Nanobody variants against a Bacillus recombinase family protein

Target sequence: MELKDKIKRVAIYLRKSRNNEGEETEETLAKHRKRLLDIAEKNNWESKLFQEVGSSMDENRPEYQKMIYEIKENLFDAVLSVNLARVTRDDAETPKFMSLLRQEDVLFITNSERIYDLEIQEDWQALKFTGFVK

Starting nanobody: EVQLVESGGGVVQPGRSLRLSCAASGFKLSKYIMHWVRQAPGKGLEWIGNIGGRGITDYNPSLKSLVTISRDDSTNTLYLQMNSLRAEDTAIYYCARNTGPGLYYGPGGEFSWGKGTLVTVSS

Predicted starting complex, target first:
Amino acid sequence: MELKDKIKRVAIYLRKSRNNEGEETEETLAKHRKRLLDIAEKNNWESKLFQEVGSSMDENRPEYQKMIYEIKENLFDAVLSVNLARVTRDDAETPKFMSLLRQEDVLFITNSERIYDLEIQEDWQALKFTGFVK
Amino acid sequence: EVQLVESGGGVVQPGRSLRLSCAASGFKLSKYIMHWVRQAPGKGLEWIGNIGGRGITDYNPSLKSLVTISRDDSTNTLYLQMNSLRAEDTAIYYCARNTGPGLYYGPGGEFSWGKGTLVTVSS
Repeated sequence: MELKDKIKRVAIYLRKSRNNEGEETEETLAKHRKRLLDIAEKNNWESKLFQEVGSSMDENRPEYQKMIYEIKENLFDAVLSVNLARVTRDDAETPKFMSLLRQEDVLFITNSERIYDLEIQEDWQALKFTGFVK
Repeated sequence: EVQLVESGGGVVQPGRSLRLSCAASGFKLSKYIMHWVRQAPGKGLEWIGNIGGRGITDYNPSLKSLVTISRDDSTNTLYLQMNSLRAEDTAIYYCARNTGPGLYYGPGGEFSWGKGTLVTVSS
């Protein structure tokens, strides 16, 4: 049985990112949203969208906090996002998030449809590397 | 002994395409997660993407439409195809292997790295 066949419900996390040229546009955010929703649909996953509203510089992140709470309540089999950098703010938050996912048996999935199983040490290392080397 | 040797860099005009190679010896590429990273002059490392043992790739979202990672298991060679090159793609490009259990990107568990190959995009 493939890992994706074990997934029934996904948490989709979405926010704007910043790069050297500034904050992502609303068009880019909408494109990412569509891609993530399409991934869930084609795999017949039930999904709940946690989309931050406003600037990527807003430190409040209420949707992230809601998602973390619901993960702790065992409501999801996976988190689906563009990448890890859109989910966690910094190097201190990243290991806490990844440890939570492993503890709750929650997979991490990117918009390339790559599935990271954090019980597998090689997947842990690879995912953390994507966030460390920006 | 594990070795990674990148090649295929050079001077290329903007808008052109380039394919980089990473020749691996001492291990089978298909048994490890392999990464491509780059470092532009005066900047930090930037992750380009990876490919897992089953051939499934993951990419830096900012580069996803411009790059493709592939692997030829018969020659034990990893490839990076880059399209529509821009001046900001000028960098040293490295391939890196995930190292084994108990090892992460920290001490004693770093990825094995190649020496890199320089790509210069110049008008």

The target was a recombinase family protein from Bacillus, and residues are numbered sequentially along each chain, not by an antibody scheme. The site had two main parts. A stretch of strand and loop bearing target Thr110, Ser112, Arg114 and Tyr116 faced the nanobody's CDR2. A helical stretch from target Gln121 to Val133 faced CDR1, CDR3 and the framework. All structures and effects on binding described here came from computational prediction, not from laboratory measurement. Each variant was compared with the working design, the best one up to that point.

The first variant was D58K/Y105V. Binder Asp58, in CDR2, had hydrogen-bonded to target Thr110 and Tyr116 and lain against Arg114, while binder Tyr105, in CDR3, had no consistent contact. This variant was predicted to bind more loosely, and it could not be placed reliably on the target. Lysine may have been repelled by target Arg114, though the two substitutions were not separated.

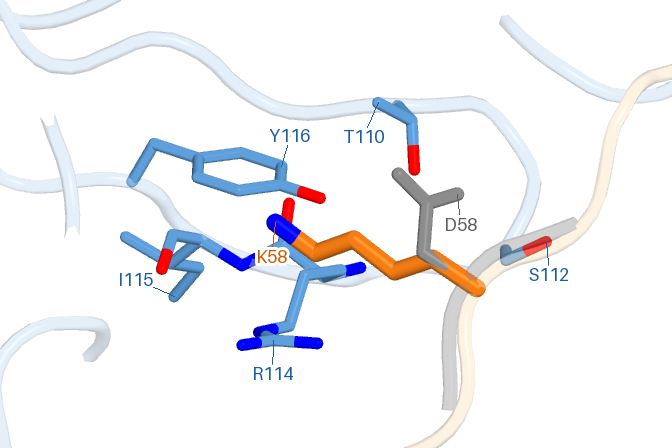
D58K overlaid on the earlier pose, with the old side chain gray, the new one orange, and target residues including Thr110, Arg114 and Tyr116 blue. Dashes in these pictures mark polar contacts in a single prediction; the text follows the consensus of the predictions, so the two can differ.

I33R changed a CDR1 isoleucine that rested on target Glu122 and Ala126 and made a backbone hydrogen bond to Glu122. The prediction was for impaired binding, and no dependable pose emerged. Despite the nearby negative charge, arginine was perhaps too long and polar for this spot against the helix.

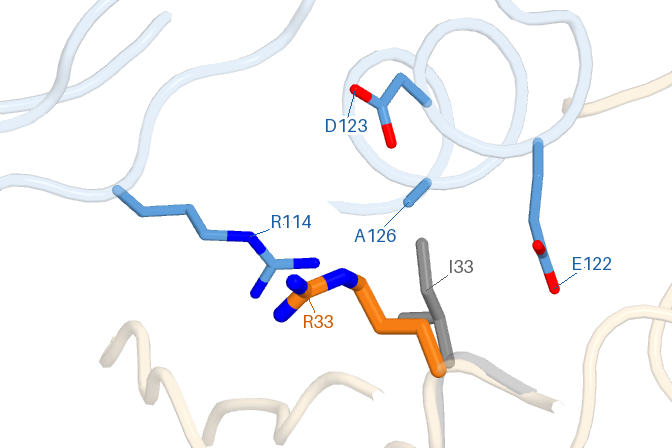
I33R overlaid on the earlier pose, near target Arg114, Glu122, Asp123 and Ala126.

D58E/G102S lengthened the acid bonded to target Thr110 and Tyr116 and replaced a CDR3 glycine that grazed target Gln121. It was flagged for a predicted loss of affinity. Its placement was uncertain, and either the acid's longer reach or the loss of glycine's flexibility could have been responsible.

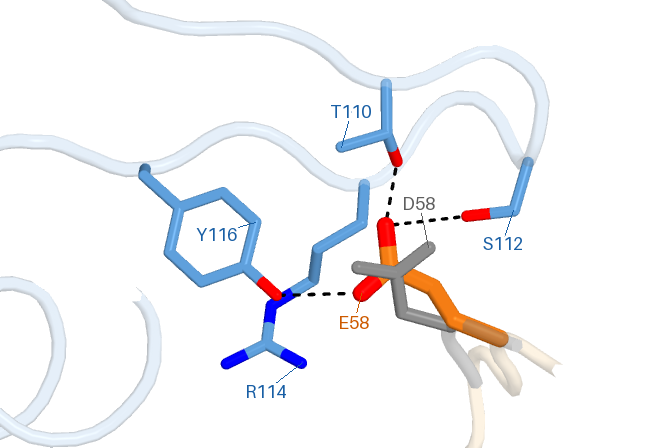
D58E beside target Thr110, Ser112, Arg114 and Tyr116.

G52I/Y59A altered two CDR2 residues with only glancing contacts, the glycine to target Arg114 and the tyrosine to target Ser112. Looser binding was predicted, with no settled pose. A branched side chain may have crowded position 52, or the loop may have needed the tyrosine ring for support.

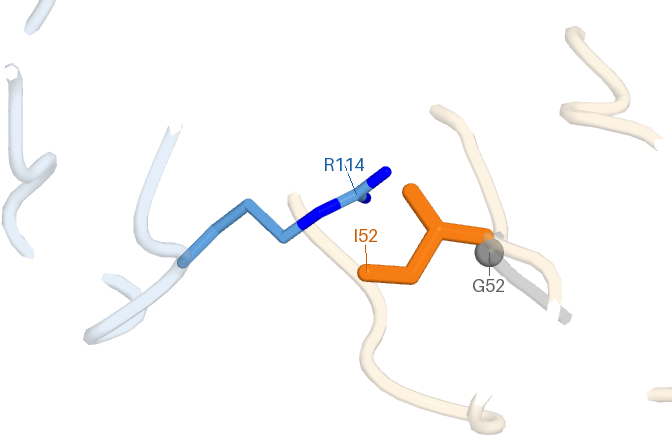
G52I overlaid on the earlier pose, next to target Arg114.

N50Q/Y59T replaced the CDR2 asparagine that hydrogen-bonded to target Arg114 and Tyr116, along with the tyrosine near target Ser112. Modelled binding was impaired, and the complex was too uncertain to read contacts from. Glutamine's extra methylene could have carried the amide past its partners, but the threonine may also have contributed.

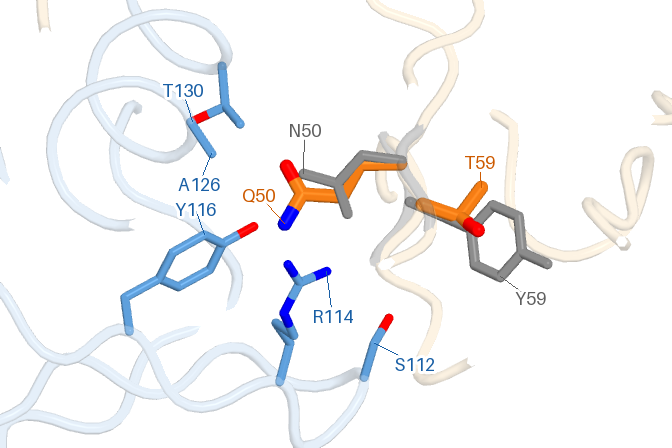
N50Q/Y59T overlaid on the earlier pose, among target Ser112, Arg114, Tyr116, Ala126 and Thr130.

T99S/Y105N changed two CDR3 residues, a threonine that brushed target Gln125 and the tyrosine with no steady partner. It registered a predicted affinity gain and became the working design. Binder Ser99 lightly touched target Glu122 and Gln125, binder Asn105 just reached target Gln121, and binder Asn98 gained a hydrogen bond to the backbone of target Ala126. CDR3 may have settled better against the helix, although this variant alone could not credit either substitution.

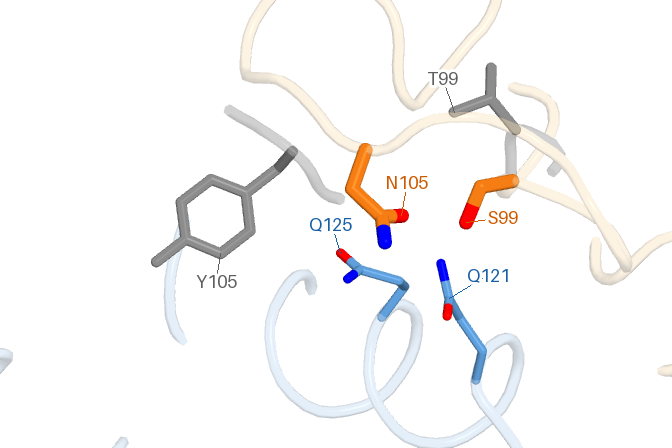
T99S/Y105N with target Gln121 and Gln125.

P101F replaced a CDR3 proline that sat against target Glu122. The variant was expected to hold the target more loosely. The phenylalanine only skimmed target Gln121, so the larger ring apparently did not make up for the proline's contact or its restraint on the loop.

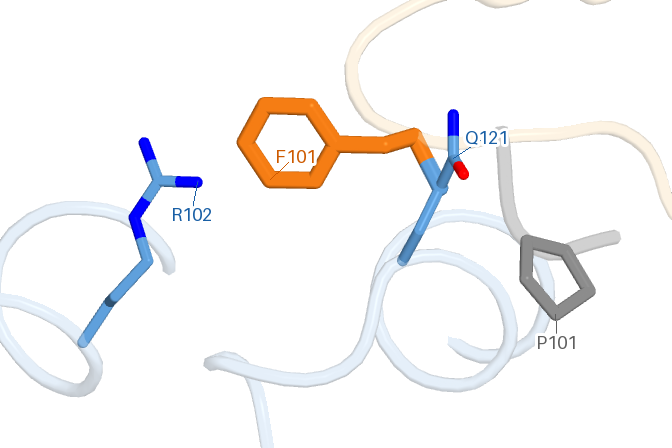
P101F with target Arg102 and Gln121.

L103Y changed a CDR3 leucine at the fringe of target Gln121. The prediction was a wash, and the leucine was kept. Tyrosine made the same faint contact, suggesting that this side chain contributed little to the interface.

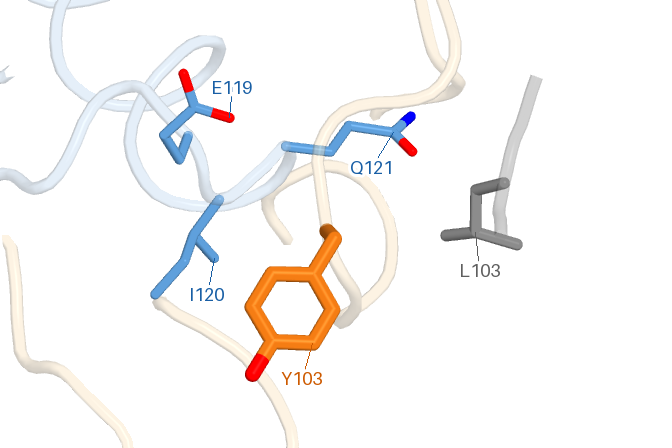
L103Y near target Glu119, Ile120 and Gln121.

S99T restored threonine where the binder's serine had lightly touched target Glu122 and Gln125. It was flagged for a computed gain in affinity and was carried forward. Binder Thr99 now packed against target Gln125, plausibly helped by its methyl group, and binder Tyr104 gained packing with target Gln121. The working design now differed from the start only by Y105N, which pointed to that substitution as the source of the earlier gain.

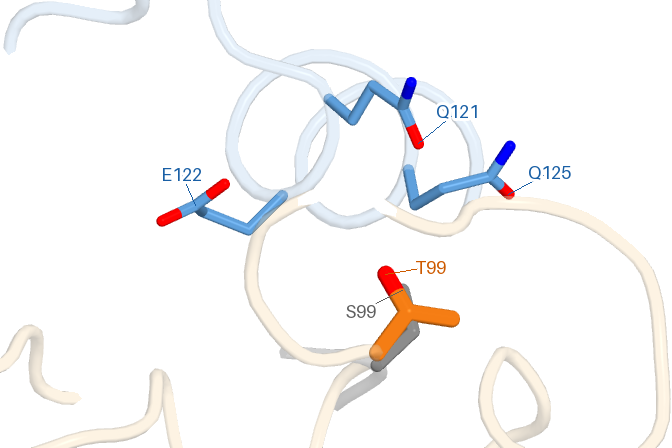
S99T beside target Gln121, Glu122 and Gln125.

P101R/Y104F replaced the proline, by now only grazing target Glu122, and a CDR3 tyrosine that lay against target Gln121 and Gln125, its backbone bonded to Gln121. Predicted binding was weaker. The arginine made marginal contact with those glutamines, and the phenylalanine with target Lys128. Binder Asn98 lost its bond to the target Glu122 backbone and its packing on Ala126, and binder Thr99 lost its packing on target Gln125. New hydrogen bonds, from binder Asn98 to target Gln125 and from the binder Gly102 backbone to target Gln121, seemingly did not compensate.

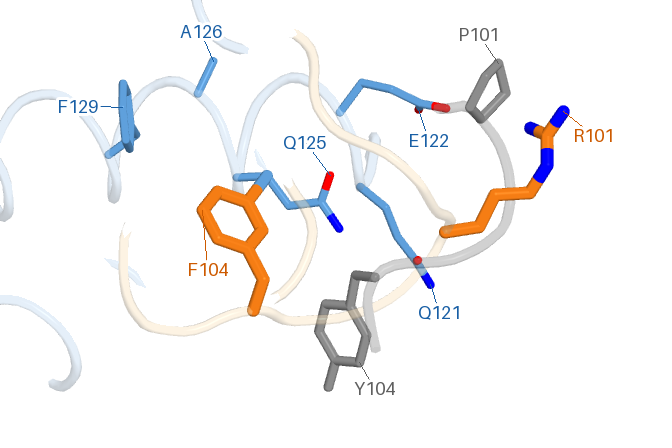
P101R/Y104F along target Gln121, Glu122, Gln125, Ala126 and Phe129.

F111L changed a CDR3 phenylalanine that leaned on target Gln125 and Phe129. Binding was computed to suffer. Leucine kept both partners, and binder Asn98 gained packing on target Gln125, so the contacts did not explain the result. An aromatic ring may simply cover target Phe129 better.

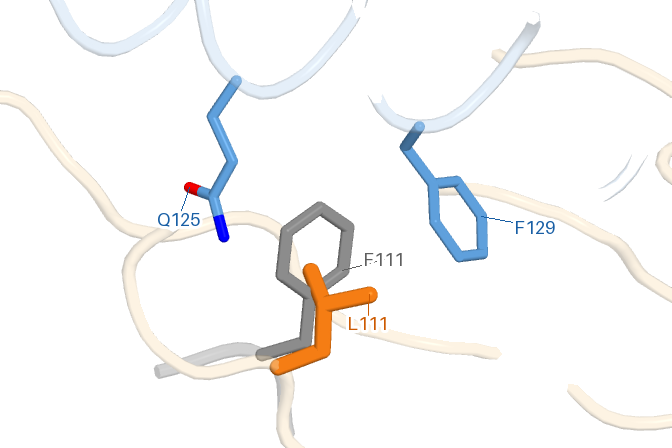
F111L against target Gln125 and Phe129.

D58E was then made alone. The aspartate had been hydrogen-bonded to target Thr110, Ser112 and Tyr116 and packed against Arg114. The substitution was flagged for a large predicted affinity loss and gave no trustworthy pose. Since the charge was unchanged, geometry was the likely cause: one more methylene would push the carboxylate out of a closely spaced set of hydrogen bonds.

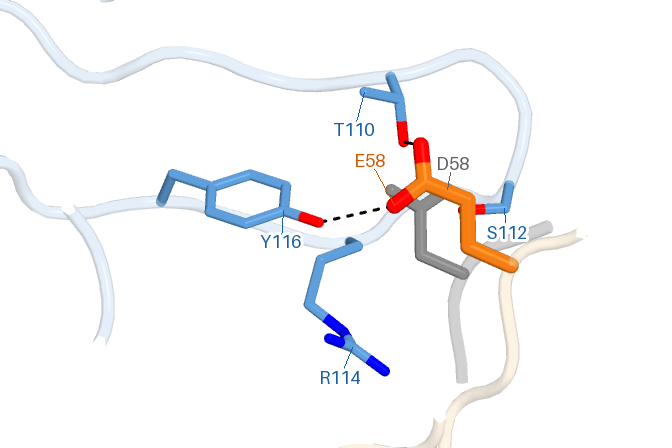
D58E among target Thr110, Ser112, Arg114 and Tyr116.

T99N replaced the threonine packed against target Gln125. The variant was modelled as binding less tightly. Asparagine only brushed that glutamine, much as serine had, which suggested that threonine's branched, partly nonpolar shape mattered more here than polarity.

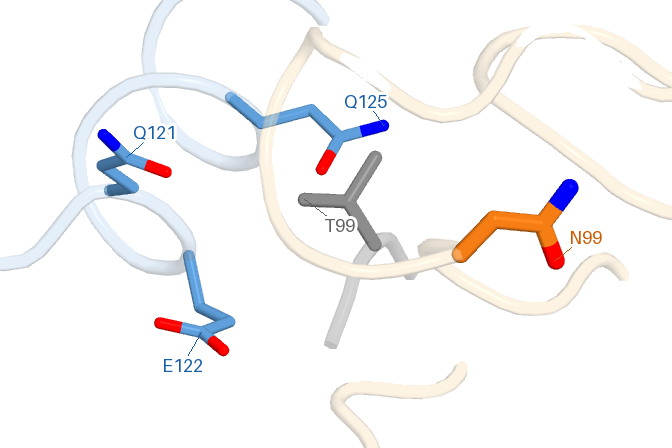
T99N beside target Gln121, Glu122 and Gln125.

I33L/Y59W changed the isoleucine resting on target Glu122 and Ala126 and the tyrosine at the edge of target Ser112. Severe impairment was predicted, and the nanobody had no reliable placement. Leucine's different branching, tryptophan's bulk, or both may have spoiled the fit.

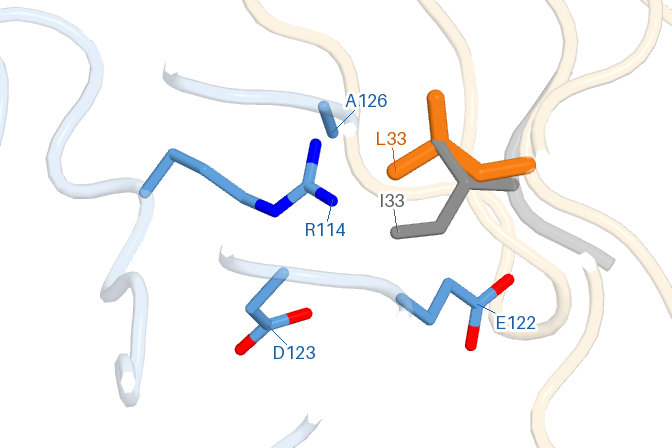
I33L near target Arg114, Glu122, Asp123 and Ala126.

G52N added a side chain where the CDR2 glycine had scarcely reached target Arg114. It showed a large predicted affinity gain and became the working design. The asparagine packed against that arginine, probably filling space with a small polar group suited to a charged neighbor. Isoleucine, nonpolar and branched near the backbone, may have fitted less well, but it had been tried only alongside Y59A.

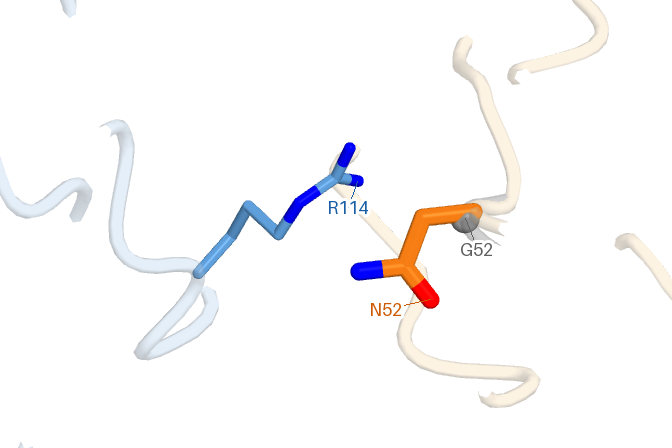
G52N next to target Arg114.

P101Q replaced the proline, still in slight contact with target Glu122. The variant was predicted to bind about as well as the working design and was not kept. Glutamine found no steady partner. Proline was thus apparently dispensable, and the loss with phenylalanine may have owed more to that ring's bulk.

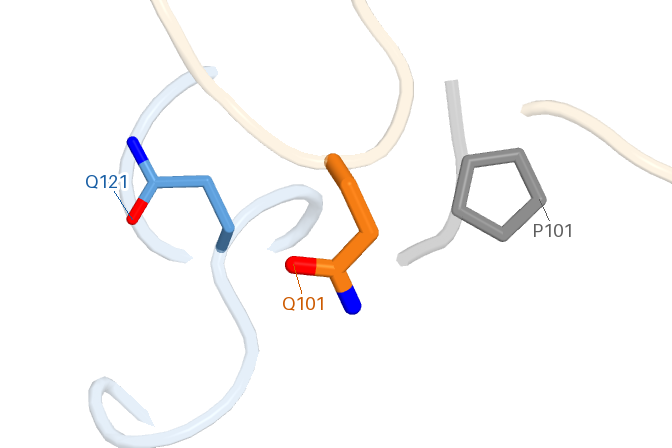
P101Q near target Gln121.

The best design overall was G52N/Y105N, which had a confidently modelled interface and was predicted to bind far better than the start.

Final nanobody: EVQLVESGGGVVQPGRSLRLSCAASGFKLSKYIMHWVRQAPGKGLEWIGNINGRGITDYNPSLKSLVTISRDDSTNTLYLQMNSLRAEDTAIYYCARNTGPGLYNGPGGEFSWGKGTLVTVSS

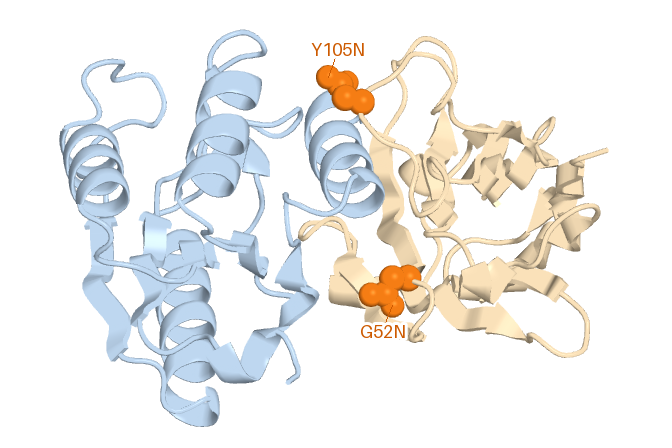
The final complex, with the target pale blue, the binder pale orange, and the G52N/Y105N side chains as orange spheres.

Against the target's strand region, the predictions favored short polar side chains in CDR2. Binder Asp58 bonded to target Thr110, Ser112 and Tyr116, binder Asn50 bonded to target Arg114 and Tyr116, and binder Asn52 lay against that same arginine. Along the helix they favored close packing, with binder Ile33 on target Glu122 and Ala126, binder Thr99 on target Gln125, and the aromatic binder Phe111 on target Gln125 and Phe129. Binder His35, Val37, Trp47 and Trp113 also surrounded target Phe129 but were never varied. At the binder's edge, asparagine was preferred to tyrosine at 105, while 103 tolerated tyrosine and 101 tolerated glutamine.

The predictions disfavored a longer acid at binder position 58 most clearly, along with arginine at 33, serine or asparagine at 99, phenylalanine at 101 and leucine at 111. Substitutions at 50, 59, 102 and 104 lost ground but were tried only in pairs, so their individual costs remained unknown.